Client: The target is a DUF1844 domain-containing protein from an Omnitrophica bacterium: MNFALFISSLGMQALMHLGEVVNPLTNKKETDLKQAKQTIDILEILEKKTKGNLDKKEEQILRDILYETRMKYIEKAGQQK

The starting antibody Fv, with its heavy chain (HC) and light chain (LC) each numbered sequentially, is: VH: QVQLVQSGAEVKKPGASVKVSCKASGYSLSFSEMHWVRQAPGQGLEWIGKILPHFGTTHFNQKFEDRATLTVDRSTSTVYMELSSLRSEDTAVYYCAKDKSSYMKYWGQGTTVTVSS VL: DIQMTQSPSSLSASVGDRVTITCRTSGNVRNYLAWYQQKPGKAPKLLIYNANKLADAVPSRFSGSGSGTDYTLTISSLQPEDFATYYCQHSYSVPETFGGGTKVEIK

Co-folded model of the target and the binder:
């Protein structure tokens, strides 16, 4: 386990809660916006705490994960209303 | 812009294996899944399976689970689909397709696989 | 596994006609439903995603509707370039599946 794999697994967990990938236990897509937001919040904490301490690959992965998960969260939250 | 380029046509005998490649370019979506879909002559679309290239996680149509393998080479941004124990019924055009938001937005040009004696 | 029943399997129509194609699923797909257009010798093209959302650069004469187990693709005024085969597909669960297709032909 390294930092790139760790943040990628959190990104996958966020996508799972956003209904973008299947839950491996049920093989179905499920949406839980509360859990999605909590996971994205964790990624944001990691971004702040690791600022200036990531190599180029790690930084790009975290930036891509946050972009993708935030955009999908906004889309899904808009649908719930 | 995402482009998917597949390997060329294949002619195989029953019992052989085929390995089709799908190279992505313009790739900026870290967590998009790559799907494989086939279409036999005059028939509809049939989903084979998918891979999440970042993790190597795969899911298959049960029909193919014993014979299909999906792999990734991250250094070349290439996904491979291998189908073993070929039969004449496996004659089809094989497509790779990359999803955006769970739907197959980007498609390869297709690879014709012909299985004949 | 969720089976997709698409109807009709074919239809003939004239330019300007309103065309509707239905897709019934054997289980609730929670609007994880897409429509694709395919012309001979070409890869499929995404038209509609999430049951009712229009994909980029797709003409507004295409629309999707429905929920649960019943979904519809509508072409409000058929154009010459719309003669093709149309497929529904669900992405709710594994395995993902396609409908059998609907061939739209010129009358």
């Amino acid at each position: 386990m390294n930092f790139a794999l760790f943040i990628s697994s959190l990104g996958m967990q966020a996508l799972m809660h956003l209904g973008e990938v299947v839950n491996p236990l049920t093989n179905k897509k499920e949406t839980d916006l509360k859990q999605a937001k909590q996971t994205i919040d964790i990624l944001e904490i990691l971004e702040k705490k690791t600022k200036g301490n990531l190599d180029k690959k790690e930084e790009q992965i975290l930036r891509d994960i946050l972009y993708e998960t935030r955009m999908k969260y906004i889309e899904k939250a808009g649908q719930q209303k | 812009q995402v482009q998917l380029v597949q390997s060329g046509a294949e002619v195989k005998k029953p019992g052989a294996s085929v390995k089709v490649s799908c190279k992505a370019s313009g790739y900026s979506l870290s967590f998009s899944e790559m799907h494989w879909v086939r279409q036999a002559p005059g028939q509809g679309l049939e989903w084979i399976g998918k891979i999440l290239p970042h993790f190597g996680t795969t899911h298959f149509n049960q029909k193919f689970e014993d014979r299909a393998t999906l792999t990734v080479d991250r250094s070349t941004s290439t996904v491979y689909m291998e189908l073993s124990s070929l039969r004449s019924e496996d004659t089809a055009v094989y497509y790779c397709a990359k999803d955006k938001s769970s739907y197959m937005k980007y498609w390869g040009q297709g690879t014709t696989v012909t299985v004949s004696s | 596994d969720i089976q997709m029943t698409q109807s009709p399997s074919s239809l003939s129509a004239s330019v300007g006609d309103r065309v509707t194609i239905t897709c019934r699923t054997s289980g609730n797909v929670r609007n994880y439903l897409a429509w694709y257009q395919q012309k001979p010798g070409k890869a499929p093209k995404l038209l509609i995603y999430n049951a009712n959302k229009l994909a980029d650069a797709v003409p507004s004469r295409f629309s999707g509707s429905g929920s649960g187990t019943d979904y519809t693709l509508t072409i409000s005024s058929l154009q010459p370039e719309d003669f093709a085969t149309y497929y529904c597909q669900h992405s709710y669960s594994v395995p993902e599946t396609f409908g059998g297709g609907t061939k739209v032909e010129i009358k």

Consultant: All structures and binding outcomes here are computed, not measured.

Client: The first trial makes LC Tyr32→Asn and LC Lys53→Gln. In CDR-L1, Tyr32 hydrogen-bonds to the target's Gly19 backbone and packs against its Lys29; in CDR-L2, Lys53 grazes target Gln79. Is predicted binding tighter or looser?

Consultant: Far looser, by prediction. LC Asn32 hardly reaches those residues and LC Gln53 has no stable contact, though LC Ser91 gains a hydrogen bond to target Lys29. Losing the ring probably hurts, but the mutations come together.

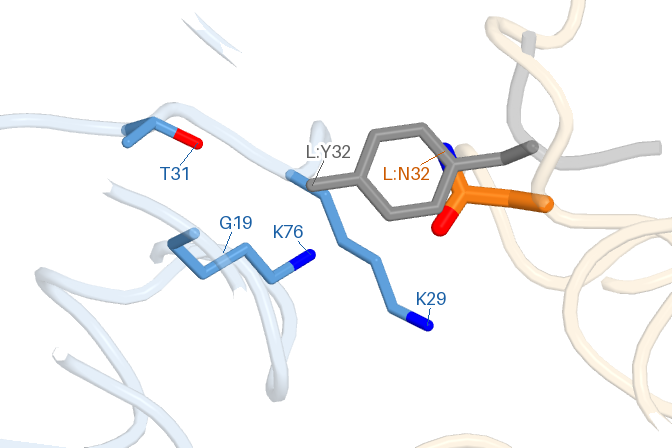
LC Tyr32→Asn near target Gly19 and Lys29, with old side chains gray, new ones orange and target residues blue. Here and below, any dashes link polar atoms that lie close in one sampled model; the description keeps to bonds found in a majority of the models.

Client: Next come HC Ser30→His, Phe31→Asn and Ser102→Asn, with LC Tyr32→Leu. In CDR-H1, Ser30 brushes target Asp64 and Phe31 rests on target Ser8, Leu15 and Ile65. In CDR-H3, Ser102 hydrogen-bonds to target Glu20 and Lys29. Is this predicted to bind better?

Consultant: No, it is predicted to bind worse. HC Asn31 only skims the target, and LC Leu32 keeps Lys29 but loses the Gly19 bond. HC Asn102 still forms hydrogen bonds and HC His30 changes little, so the missing aromatics are the likelier cause.

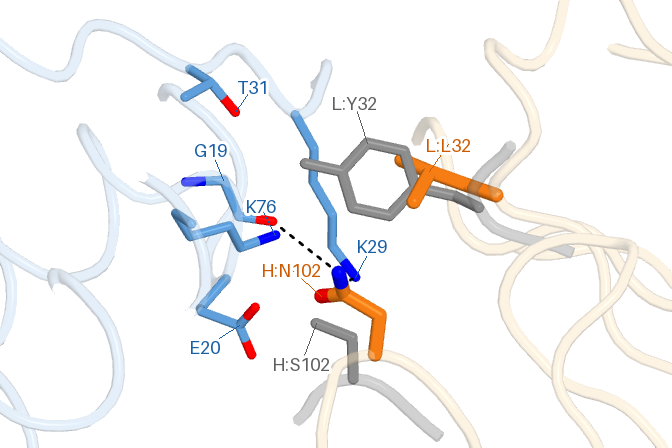
HC Ser102→Asn and LC Tyr32→Leu near target Gly19, Glu20 and Lys29.

Client: Estimate the effect of HC Leu29→Phe and Phe31→Tyr with LC Tyr32→His and Ser91→Ile. Leu29 just reaches target Glu68, and the backbone of Ser91, in CDR-L3, bonds to target Lys29.

Consultant: It likely impairs predicted binding severely. No reliable pose emerges, so contacts cannot explain the result.

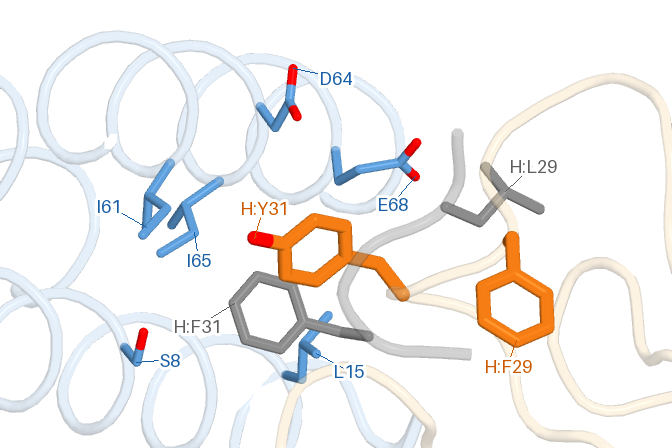
HC Phe31→Tyr and Leu29→Phe near target Leu15, Ile65 and Glu68.

Client: Consider HC His54→Phe and Thr57→Leu in CDR-H2. His54 packs against and hydrogen-bonds to target Ser8, while Thr57 grazes target Met12. Do they raise, lower or preserve modelled binding?

Consultant: They preserve it, in the predictions. HC Phe54 lies against target Ser8 and Ile61, and HC Leu57 against Met12. Added hydrophobic contact may offset the lost hydrogen bond. The starting design remains the current lead.

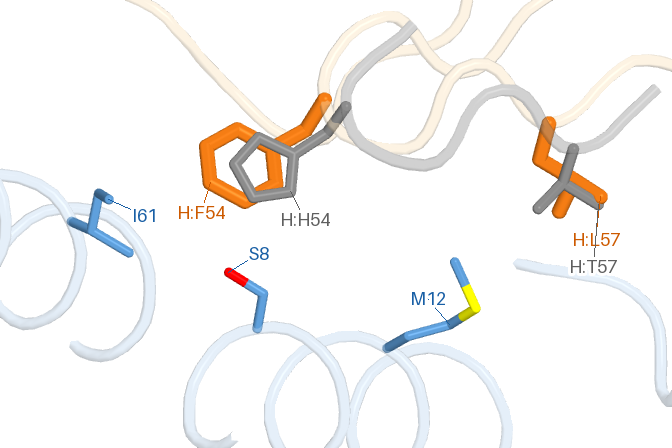
HC His54→Phe and Thr57→Leu near target Ser8, Met12 and Ile61.

Client: Is binding expected to be tighter or looser after HC Phe31→Ser, Ser101→Gly and Ser102→Lys, plus LC Lys53→Arg? Ser101 hydrogen-bonds to target Lys72, and Ser102 to target Glu20 and Lys29.

Consultant: Much looser is the prediction, with no dependable pose. Removing a ring and putting lysine near target Lys29 could both hurt, but that is conjecture.

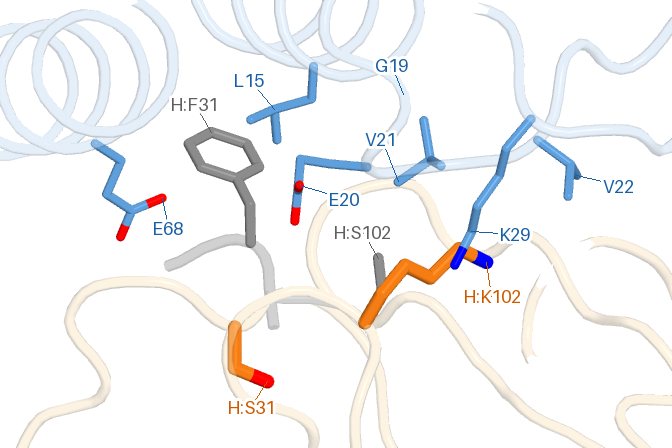
HC Phe31→Ser and Ser102→Lys, laid onto the earlier pose, near target Leu15, Glu20 and Lys29.

Client: Is computed binding better with HC Leu52→Ile and Ser102→Glu? Leu52, in CDR-H2, sits against target Met12, and Ser102 bonds to target Glu20 and Lys29.

Consultant: No, modelled binding is worse. HC Ile52 retains Met12, but HC Glu102 makes no lasting contact. A small hydroxyl can serve both an acid and a base, whereas glutamate may be repelled by target Glu20.

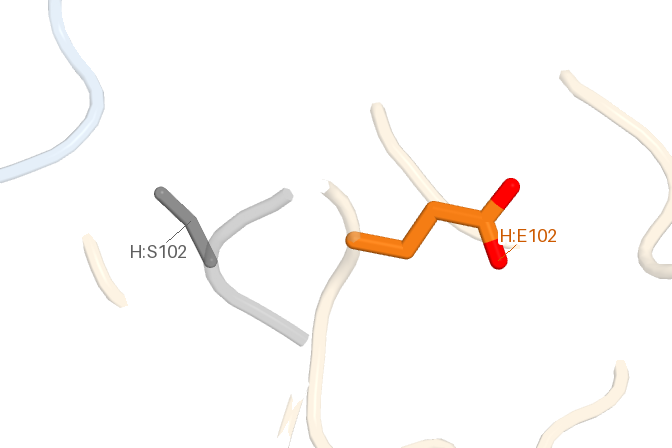
HC Ser102→Glu, with the old binder laid onto the new pose and no target residue close enough to draw.

Client: What is your estimate for HC His54→Gln and LC Tyr32→Trp? The old residues hydrogen-bond to target Ser8 and Gly19, respectively.

Consultant: They are expected to impair binding. HC Gln54 packs against Ser8 and LC Trp32 against Gly19 and Lys29, but both hydrogen bonds disappear. New contacts from HC Phe31 to target Met12 and LC Ser91 to target Lys29 apparently do not compensate. Neither mutation can be singled out.

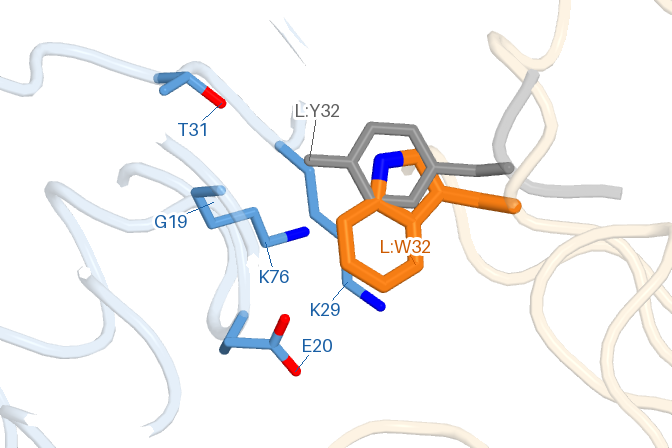
LC Tyr32→Trp near target Gly19, Glu20 and Lys29.

Client: Consider HC Ser30→Leu and Leu52→Ala, which replace a faint contact with target Asp64 and packing on target Met12. What happens to binding?

Consultant: Predicted binding holds about level. HC Leu30 brushes target Ser8, and HC Ala52 loses contact. HC His54 gives up its Ser8 bond and HC Phe55 its packing on Ser8 and Met12, but HC Phe31 and His54 now cover Met12, perhaps compensating.

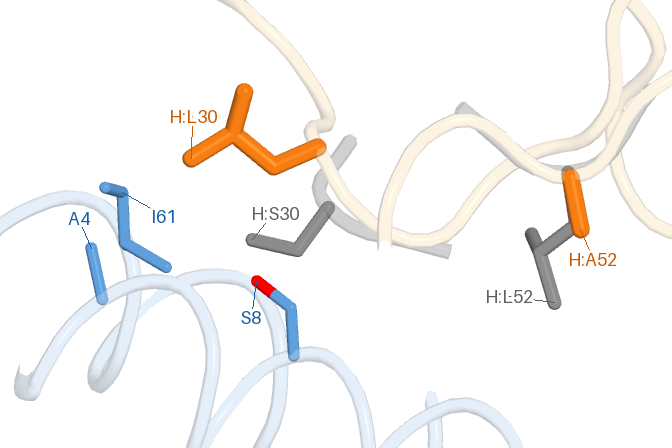
HC Ser30→Leu and Leu52→Ala near target Ala4, Ser8 and Ile61, with the old binder laid onto the new pose.

Client: Is the prediction tighter or looser with LC Asn50→Lys and Tyr92→Glu? Asn50, in CDR-L2, lightly touches target Glu75 and Gln79. Tyr92, in CDR-L3, packs against target Lys28 and pairs its backbone with target Lys29.

Consultant: Looser, as computed. LC Lys50 forms a salt bridge with Glu75 but sits near target Lys72 and Lys76. LC Glu92 keeps the backbone bond and loses the packing. Repulsion and the missing ring plausibly outweigh the gains.

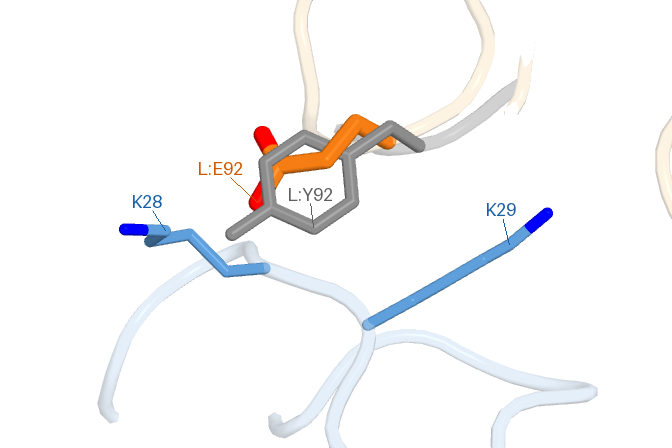
LC Tyr92→Glu near target Lys28 and Lys29.

Client: Is it predicted to bind better with HC Glu33→Phe and LC Arg30→Asn, Tyr32→Trp and Lys53→Arg? Glu33, in CDR-H1, skims target Glu20 and Val21, and Arg30 has no stable contact. Tyr32 meets target Gly19 and Lys29, and Lys53 grazes target Gln79.

Consultant: Yes, predicted binding is better, and this becomes the current lead. HC Phe33 packs against Val21, LC Trp32 covers Gly19 and Lys29, and LC Arg53 lies along Gln79 and bonds to its backbone. LC Asn30 stays free. HC Ser32 also gains a bond to target Lys72, and HC Phe55 reaches target Leu15. Replacing an acid near Glu20 may help, but credit is shared, and Trp32 and Arg53 each appeared in a poorer variant.

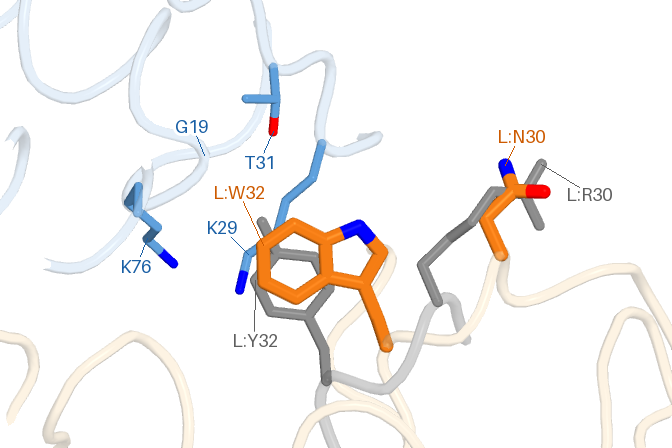
LC Tyr32→Trp and Arg30→Asn near target Gly19 and Lys29.

Client: On that design, estimate HC Phe55→Tyr and Lys100→Arg. Phe55, in CDR-H2, rests on target Ser8, Met12 and Leu15; Lys100, in CDR-H3, barely reaches target Glu75.

Consultant: They are expected to improve binding, and both join the current lead. HC Tyr55 still packs against Ser8 and Met12 and now hydrogen-bonds to their backbone, while HC Arg100 forms a salt bridge with Glu75. Each seems to keep its predecessor's character while reaching a polar partner. HC Ser102 adds a backbone bond to target Glu20, and LC Tyr49 meets target Gln79.

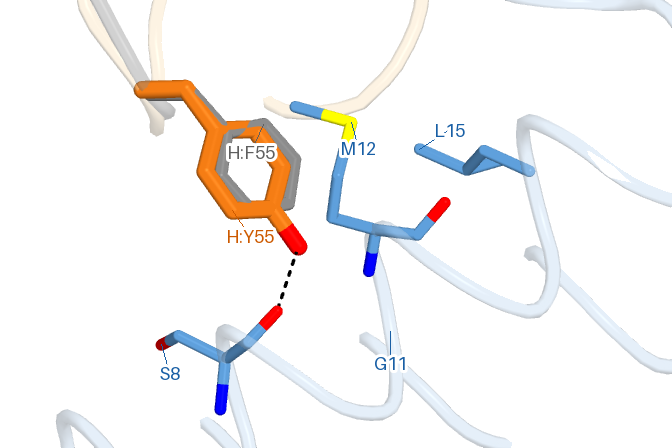
HC Phe55→Tyr near target Ser8, Gly11, Met12 and Leu15.

Client: Consider HC His54→Phe with LC Asn31→Gly. His54 now bonds to target Ser8 and packs against target Ile61, while Asn31 has no regular partner. Is modelled binding raised, lowered or preserved?

Consultant: Preserved, by prediction, so the current lead stands. HC Phe54 keeps Ile61 without the Ser8 bond, LC Gly31 stays free, and some contacts shift elsewhere. Again, that hydrogen bond looks dispensable when a ring remains.

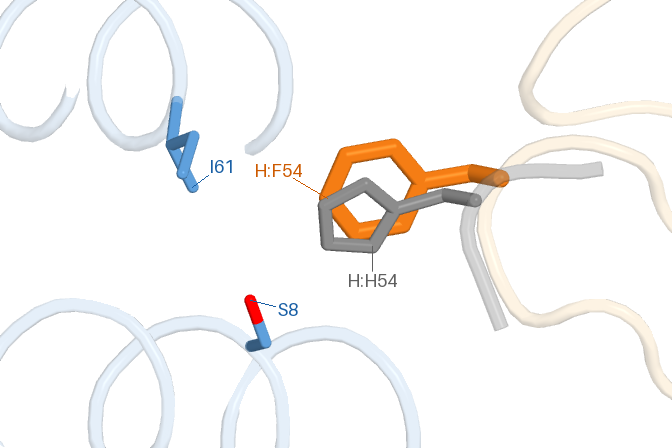
HC His54→Phe near target Ser8 and Ile61.

Client: Is computed binding tighter or looser after HC Phe31→Leu, Tyr55→Phe and Lys105→Ala, with LC Asn31→Gly? Phe31 now lies on target Asp64, Ile65 and Glu68, and Tyr55 bonds to the target helix at Ser8 and Met12. The others lack stable contacts.

Consultant: Predicted binding is far looser. HC Leu31 packs against target Leu15, Ile65 and Glu68, HC Phe55 keeps only its packing, and HC His54 loses its Ser8 bond. HC Ala105 and LC Gly31 stay free. The lost ring and hydroxyl are my suspects, though an indirect effect is possible.

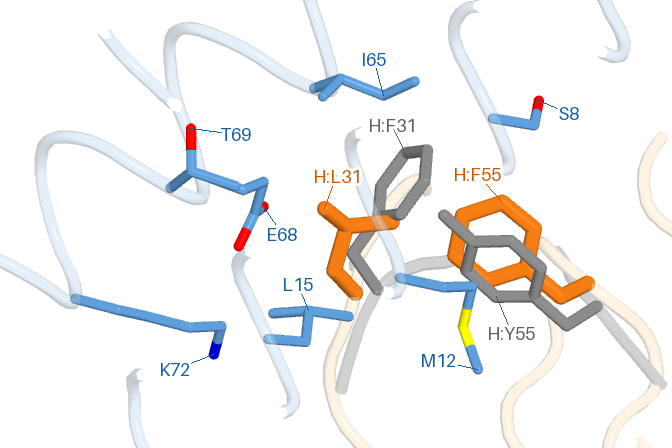
HC Phe31→Leu and Tyr55→Phe near target Ser8, Met12, Ile65 and Glu68.

Client: Do HC Thr58→Ile in CDR-H2 and LC Val29→Ile in CDR-L1 give better predicted binding? Neither old residue steadily touches the target.

Consultant: No, it is computed to be worse. Neither isoleucine makes stable contact. HC Asp99 approaches the like-charged target Glu20 and HC Phe31 gains a backbone bond to target Lys72, but these contacts give no clear explanation.

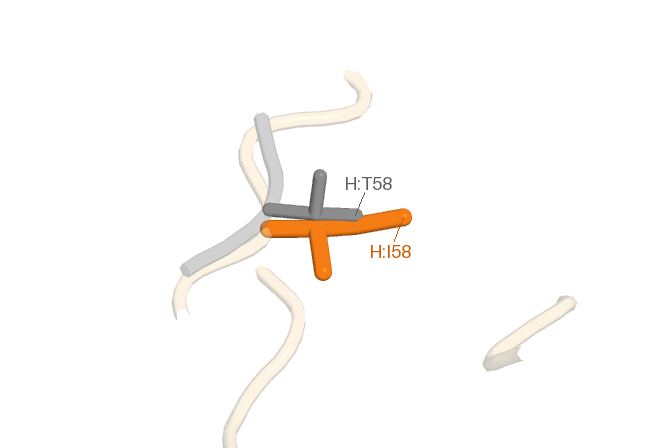
HC Thr58→Ile, with no target residue close enough to draw.

Client: Estimate HC Tyr55→Phe with LC Tyr49→Val. Tyr55 bonds to the backbone of target Ser8 and Met12, and Tyr49, a framework residue, packs against target Gln79.

Consultant: They likely impair binding, as modelled. HC Phe55 packs without hydrogen bonds, LC Val49 loses Gln79, and LC Arg53 no longer bonds to that residue's backbone. Both reversions to Phe55 suggest the hydroxyl matters, though neither isolates it.

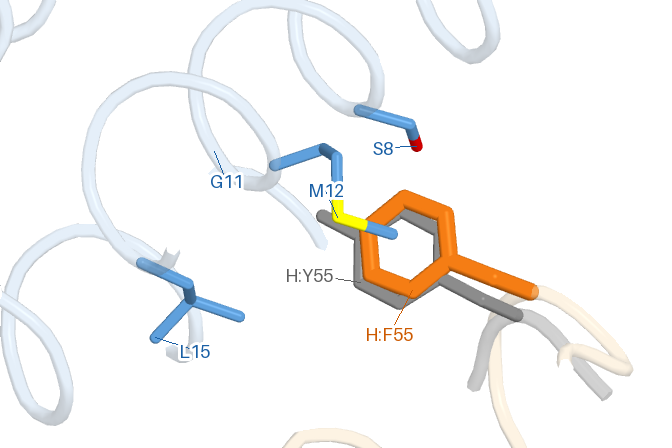
HC Tyr55→Phe near target Ser8, Gly11, Met12 and Leu15.

Client: Consider HC Leu29→Ile and Ser32→His in CDR-H1. Leu29 now has no stable contact, and Ser32 hydrogen-bonds to target Lys72. What do they do to binding?

Consultant: They raise predicted binding, and both enter the current lead. HC His32 keeps the Lys72 bond while also bonding to and packing against target Glu68; HC Ile29 stays free. Histidine can donate and accept hydrogen bonds, which probably suits this acid and base. That appears to outweigh HC Asp99 nearing target Glu20 and HC Ser102 losing its backbone bond there.

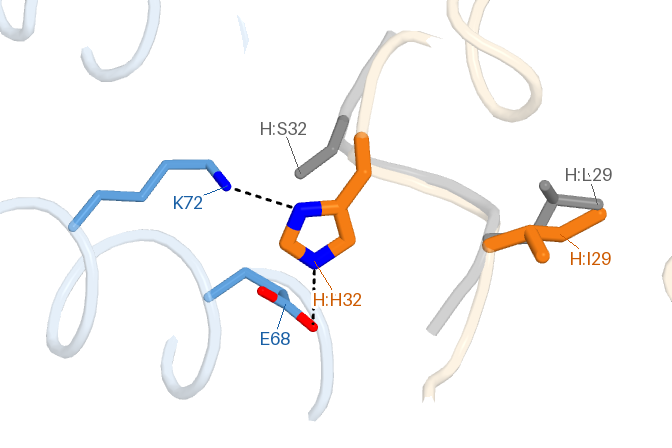
HC Ser32→His and Leu29→Ile near target Glu68 and Lys72.

Client: Which design is best overall, and what does this target want?

Consultant: That last design, predicted to bind far better than the start, with a confidently modelled interface: VH: QVQLVQSGAEVKKPGASVKVSCKASGYSISFHFMHWVRQAPGQGLEWIGKILPHYGTTHFNQKFEDRATLTVDRSTSTVYMELSSLRSEDTAVYYCAKDRSSYMKYWGQGTTVTVSS VL: DIQMTQSPSSLSASVGDRVTITCRTSGNVNNWLAWYQQKPGKAPKLLIYNANRLADAVPSRFSGSGSGTDYTLTISSLQPEDFATYYCQHSYSVPETFGGGTKVEIK

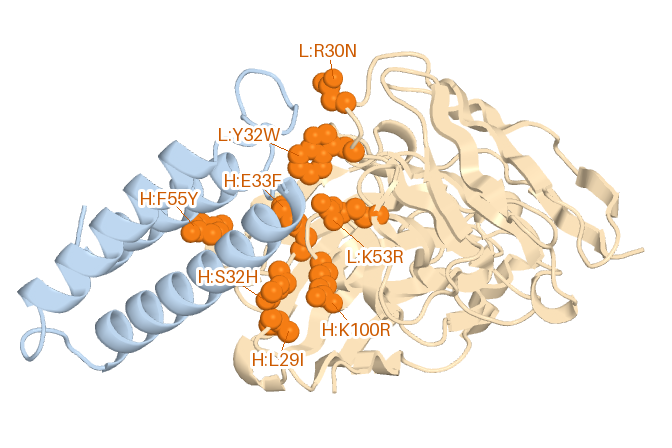
The final complex, with the target pale blue, the binder pale orange and side chains differing from the start as orange spheres.

Consultant: The predictions favor aromatics along the target's helices: HC Phe31 over Asp64, Ile65 and Glu68, a ring at HC 54 against Ile61, and HC Tyr55 bonding to the backbone at Ser8 and Met12. On the target's loop, they favor HC Phe33 on Val21, LC Trp32 on Gly19 and Lys29, and LC Tyr92 on Lys28, with the backbone of LC Ser91, Tyr92 and Val94 bonding to Lys29 and Asn27.

At the target's polar patches, they favor HC His32 at Glu68 and Lys72, HC Arg100 at Glu75, a small hydroxyl at HC 102 beside Lys29, and LC Arg53 with Tyr49 at Gln79.

The predictions disfavor shrinking the rings at HC 31 or LC 32, charging HC 102, and placing lysine at LC 50 near target Lys72 and Lys76. Since every trial combines mutations, these preferences remain inferences.